Interviewer: The target is a DUF1836 domain-containing protein from an Anaerolineae bacterium.

Target sequence: MTHYIHRNDLDEMVVEIIHLSTNSSHTMLNDIEIAQPILMQYLEYLADHSPVSDDPSVFSRSEYRYIYLISIVSMRLLIDSRHWPDEVSWDDINATIAASQPVANDIFANPADLSDIVQRLAENHPEPELLLFLSDACHQRLDDKPDEPPIRVKYRPTAFLIFYTILMSLLNNSTIEQPEVN

Starting binder: MTNEEKIEKLDKYYDEIEEVVIKYNEKHNLGLSPGKLDFIASRLDLEVSVMFQDDPDLDGFSVEEMVEDYFKR

This is the structural model for those sequences.
Amino acid sequence: MTHYIHRNDLDEMVVEIIHLSTNSSHTMLNDIEIAQPILMQYLEYLADHSPVSDDPSVFSRSEYRYIYLISIVSMRLLIDSRHWPDEVSWDDINATIAASQPVANDIFANPADLSDIVQRLAENHPEPELLLFLSDACHQRLDDKPDEPPIRVKYRPTAFLIFYTILMSLLNNSTIEQPEVN
Amino acid sequence: MTNEEKIEKLDKYYDEIEEVVIKYNEKHNLGLSPGKLDFIASRLDLEVSVMFQDDPDLDGFSVEEMVEDYFKR
């Protein structure tokens, strides 16, 4: 039973999707849509809106395409590793946004320090390698484009907050194995 | 086919998907926002990427049919 997403799993999924690995695949998007229809609606909402307000989205078409890809990779692996978490509701997303306020305040106040902030966040997080992957995704294209930054520096905190909200919503709806088991 | 050739082919499918989605929105007067069009295009782009893993030639594949099927779901 695998409960901890490792960086190699993330890198392999990106390679499988982006670099067209020869591995056989099932209907990955179907599984996500069945498992988490409201999170997919949240991704649709984010095409037009900021993650924390009704303000318009700040992302370009290219940036949104990339955010969508990284979000799907993260969701797929997390759904598999956490054994199909309960369906996230809009109330769950709103609660996650509210609970994430300290993280949001920190990364928006110190956008140049995003990587350092995430590294500290990861030290006691249930998915530390996924957090570091999501931070890396904000800074460098993981999908094979040459030397083009994926997200403009100014908006990297906003992109990370999207990834973080999706991650924490899923974790909060998953069964967390407690130390009662050996 | 090299990885660079595969990537270039998929980028061309994305461009076609976006164009067809935009045209479908206009033709049927759906009134979708640019962001919703980007969401739909991003979703269908990933579906093509997954299909491409199974069949790199995508024989018989039509972006127009894919977009039409999406809107009829």

Designer: Every structure and binding outcome here is computed, with none measured.

Interviewer: The first trial is K6L/L10T in the binder's first helix, where Lys6 and Leu10 both rest against target Leu20. Is the binder predicted to stick better?

Designer: No, far worse, with no reliable pose. Threonine is smaller and less suited to helices than leucine, but either mutation could be responsible.

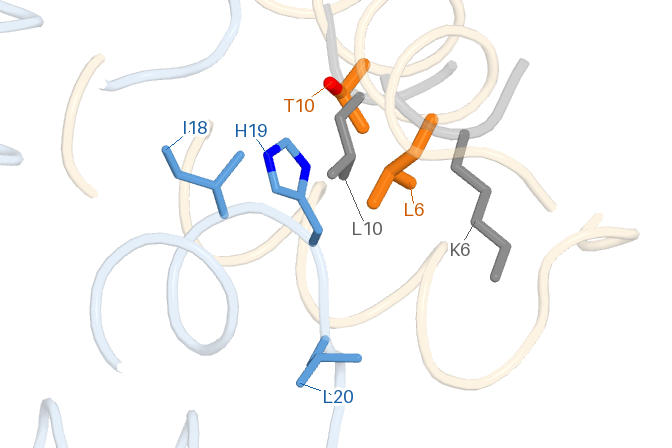
K6L/L10T near target Leu20, with old side chains gray, new ones orange and target residues blue. Only one of the repeated predictions is pictured each time, with dashes for its possible hydrogen bonds; the discussion ignores those that don't recur across predictions.

Interviewer: In the second helix, Ser49 only grazes target Ile17 and Leu20. Would S49K be expected to bind less well?

Designer: No, better, and it becomes the template. Lysine packs against target Leu20, so its longer reach probably outweighs sitting near the like-charged Arg65.

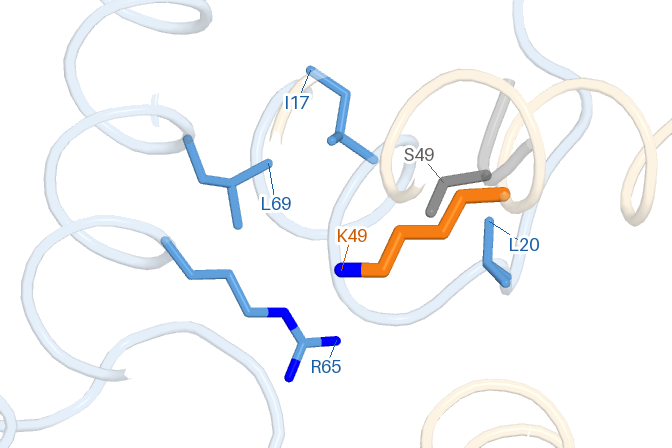
S49K with target Ile17, Leu20 and Arg65.

Interviewer: Binder Glu18 lies against target Arg61, and Gly35's backbone hydrogen-bonds to target Asp48. Is predicted binding less tight after E18A/G35N?

Designer: Yes, much less, and no convincing pose emerges. Losing an acid beside arginine could hurt, as could crowding a close backbone contact.

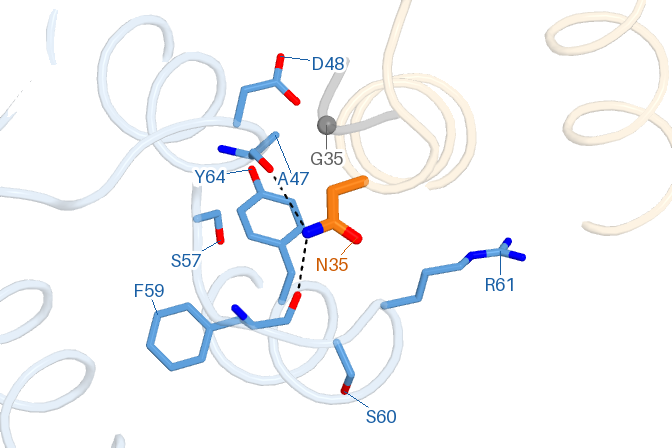
G35N near target Asp48 and Tyr64.

Interviewer: Binder Phe39 nestles among target Leu43, Glu44, Tyr64 and Tyr68, while Lys49 touches target Leu20. How would you categorise F39Y/K49M for predicted affinity?

Designer: Neutral, so the template stays. Tyrosine keeps the same neighbours, suggesting either ring fits. Methionine only brushes target Ile17 and Arg65.

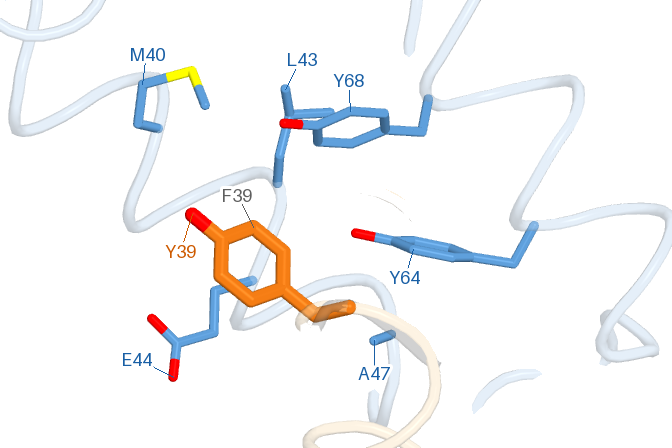
F39Y among target Leu43, Glu44, Tyr64 and Tyr68.

Interviewer: Binder Asp38 meets target Arg61, and Phe52 meets target Leu20. Is D38E/F52M a predicted downgrade?

Designer: Yes. Glutamate adds contact with target Tyr64, but methionine finds no lasting partner. Uncovering Leu20 is a plausible cause, though neither mutation is isolated.

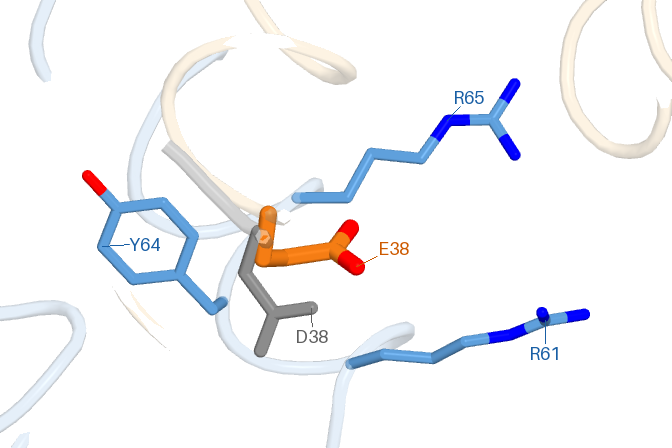
D38E beside target Arg61 and Tyr64.

Interviewer: Does F39T, replacing the ring beside target Tyr64 and Tyr68, raise, lower or preserve predicted binding?

Designer: It lowers it sharply, leaving no dependable pose. A small polar side chain presumably cannot fill the space that an aromatic ring does.

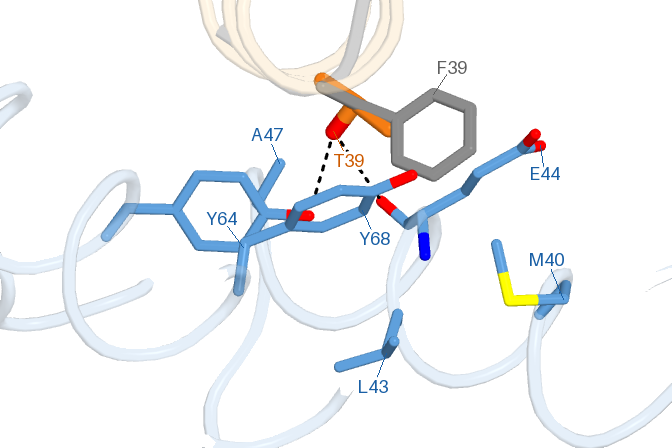
F39T with target Leu43, Tyr64 and Tyr68.

Interviewer: Tyr14, in the first helix, leans on target Arg65. Should Y14Q make the modelled binder stick better?

Designer: No, far worse, and its placement becomes uncertain. The ring may support the arginine or the binder's own fold; the contacts cannot say which.

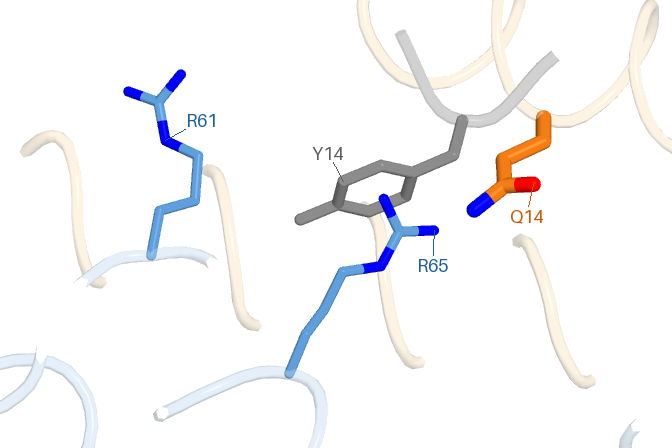
Y14Q near target Arg61 and Arg65.

Interviewer: F39L/S42W changes the binder's Phe39 and Ser42, both touching target Tyr68. Would it be expected to bind less well?

Designer: Yes, less well. Leucine loses target Leu43, while tryptophan reaches Arg65, Tyr68 and Leu69. The pose shifts, and the first helix gives up contacts with target Leu20 and Asp144. Tryptophan may be too bulky, or leucine too small.

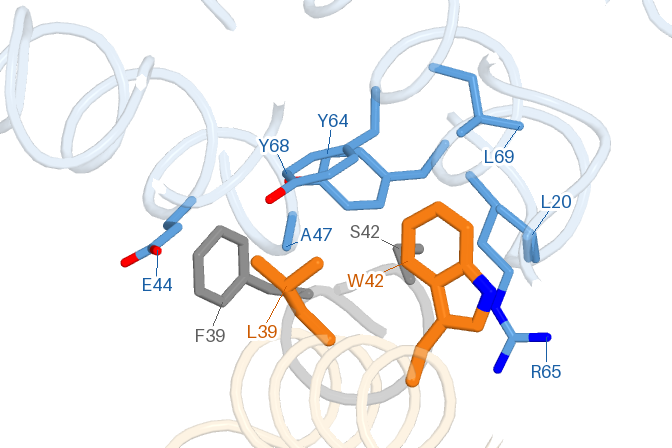
F39L/S42W with target Tyr64, Arg65, Tyr68 and Leu69.

Interviewer: In the first helix, Asn3 has no stable partner and Glu18 touches target Arg61. Is predicted binding less tight after N3R/E18D?

Designer: No, tighter, and this is the new template. Binder Arg3 hydrogen-bonds to target His19, and Asp18 forms salt bridges with target Arg61 and Arg65. The shorter acid may suit those arginines, although credit cannot be divided. Binder Tyr14 loses Arg65, so that contact seems dispensable.

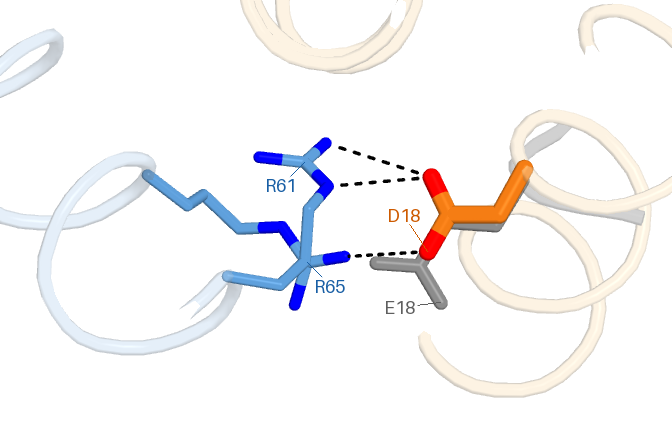
E18D beside target Arg61 and Arg65.

Interviewer: Val50, in the second helix, sits against target His26. Which affinity category do the predictions give V50K?

Designer: Strongly affinity-reducing, without a credible pose. A positive charge is probably unwelcome near the target's hydrophobic Met28 and Leu29.

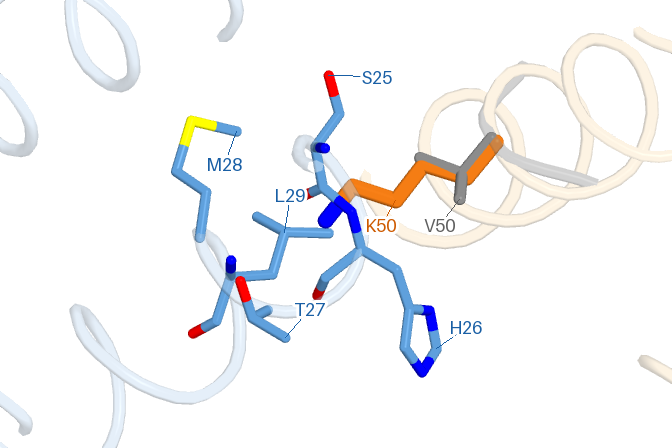
V50K laid onto the earlier design's pose, near target His26, Met28 and Leu29.

Interviewer: Binder Arg43 forms a salt bridge with target Glu33, and Leu46 contacts target Leu29. Is R43I/L46I a predicted downgrade?

Designer: Yes, a large one, with no trustworthy pose. Isoleucine cannot make that salt bridge, and its branching near the backbone may fit poorly at 46. Either could explain it.

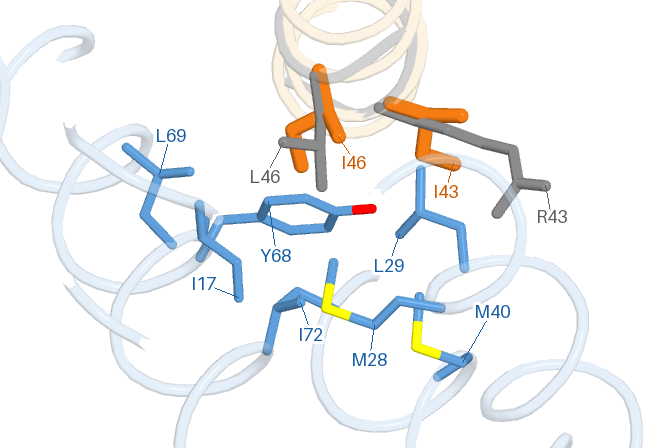
R43I/L46I laid onto the earlier design's pose, near target Leu29, Met40 and Tyr68.

Interviewer: Binder Leu10 touches target Leu20, and Val50 touches target His26. What does L10E/V50I do to predicted binding?

Designer: It lowers it greatly. Isoleucine keeps target His26 and adds Ser25, but glutamate leaves Leu20 and scarcely reaches Ile18. Binder Asp18 also loses target Arg65. I suspect the charge at a formerly greasy position, though isoleucine may contribute.

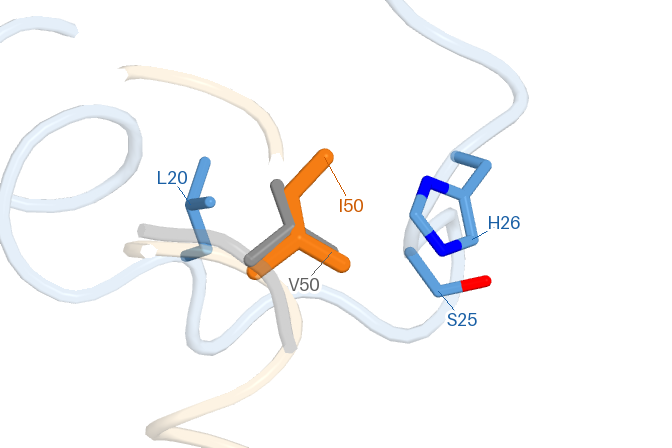
V50I beside target Ser25 and His26.

Interviewer: V50M/Q53N changes that valine by target His26 and the binder's Gln53, which rests on target Leu20. Is it predicted to stick better?

Designer: Yes, and it becomes the template. Methionine reaches target Ile17, Ser25 and Met28, while asparagine hydrogen-bonds to the backbone of target Ile18. A flexible nonpolar chain plausibly suits this patch, but either mutation may supply the gain. It comes despite binder Leu10 losing target Leu20.

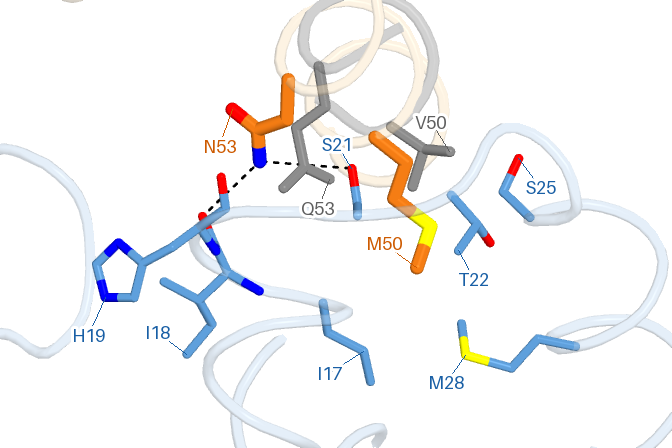
V50M/Q53N with target Ile17, Ile18, Ser25 and Met28, the old binder laid onto the new pose.

Interviewer: Asp45, midway along the second helix, forms salt bridges with target Arg61 and Arg65. Would D45Q be expected to bind less well?

Designer: No, better, so it is carried forward. Glutamine hydrogen-bonds to both arginines and the pose shifts, bringing binder Arg3 and Lys6 onto target Leu20. With binder Asp18 and Asp38 already serving this area, reach may matter more than another charge.

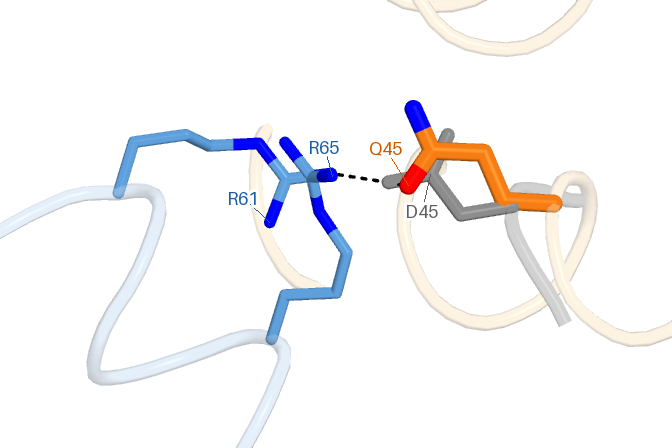
D45Q with target Arg61 and Arg65.

Interviewer: Nearby, binder Ala41 hardly meets target Arg61. Is predicted binding less tight after A41E?

Designer: No, about equally tight, and the template stays. Glutamate forms salt bridges with target Arg61 and Arg65, but binder Ser42 and Gln45 lose their hydrogen bonds to Arg61. It seems to trade one interaction for another.

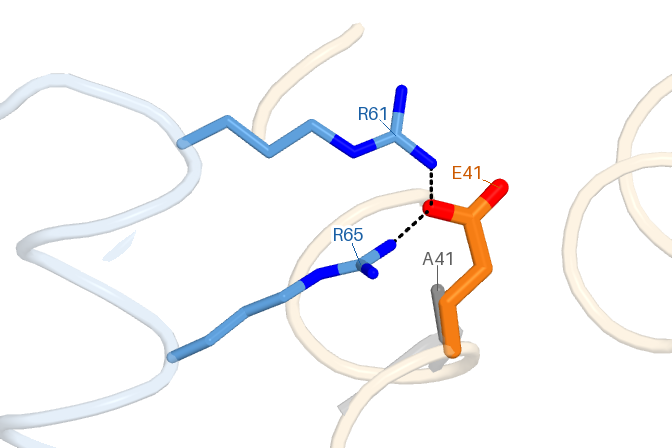
A41E with target Arg61 and Arg65.

Interviewer: Binder Lys36 pairs with target Glu44. Lys49 now hydrogen-bonds to the backbone of target Glu16, Ile17 and His19, and packs against Ile17 and Ile18. How would you categorise K36H/K49L for predicted affinity?

Designer: Strongly reducing. Histidine touches target Glu44 without the salt bridge, and leucine meets Ile18 and Leu20 without the hydrogen bonds. Both losses may count. Methionine was tolerated at 49 earlier, alongside F39Y, so any need for lysine probably depends on the pose.

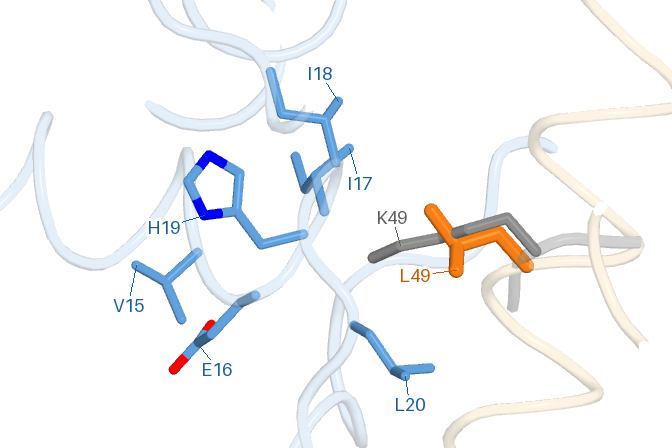
K49L beside target Glu16, Ile17, Ile18, His19 and Leu20.

Interviewer: Glu47, in the second helix, has no persistent target contact in this template. Is E47D a predicted downgrade?

Designer: Yes. Aspartate just skims target Leu29, while binder Asp11 loses target Lys145 and Ser42 loses its hydrogen bond to Arg61. Local contacts don't explain this, though aspartate is generally less favorable in helices.

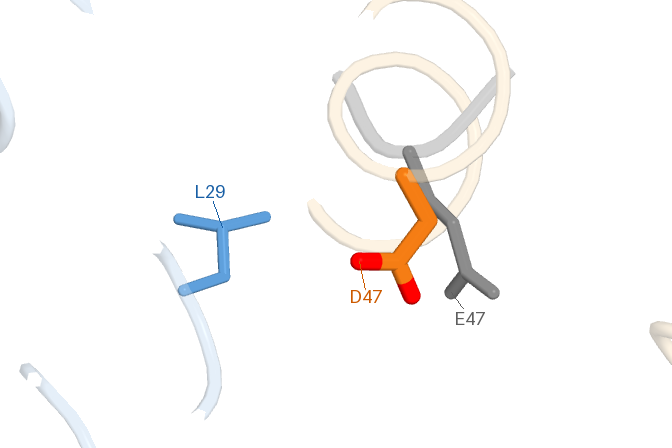
E47D near target Leu29.

Interviewer: Which design comes out best overall?

Designer: The one carrying N3R/E18D/D45Q/S49K/V50M/Q53N. It has a confidently modelled interface and is predicted to bind far better than the start.

Final binder: MTREEKIEKLDKYYDEIDEVVIKYNEKHNLGLSPGKLDFIASRLQLEVKMMFNDDPDLDGFSVEEMVEDYFKR

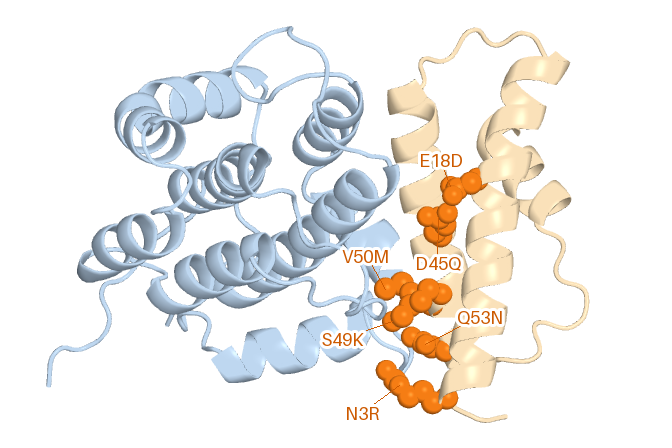
The whole final complex, target pale blue and binder pale orange, with side chains that differ from the start as orange spheres.

Interviewer: What does this target want from a binder?

Designer: The predictions favor a second helix with an aromatic ring at 39 against target Tyr64 and Tyr68, leucine at 46 among Ile17, Leu29 and Ile72, and methionine at 50 on Met28. Binder Lys49 and Asn53 bond to the target's backbone, while Phe52 and the first helix cover target Leu20.

Around target Arg61 and Arg65, they favor a mix of acidic and neutral partners: binder Asp18, Asp38, Ser42 and Gln45. An extra acid at 41 brings no predicted gain. The best design also keeps binder Gly35 by target Asp48, Lys36 by Glu44 and Arg43 by Glu33, though these were only changed in pairs.

The clearest things to avoid are threonine at 39, lysine at 50, glutamine at 14 and aspartate at 47. Polar residues at 10 and tryptophan at 42 also look unfavorable, on the weaker evidence of paired mutations.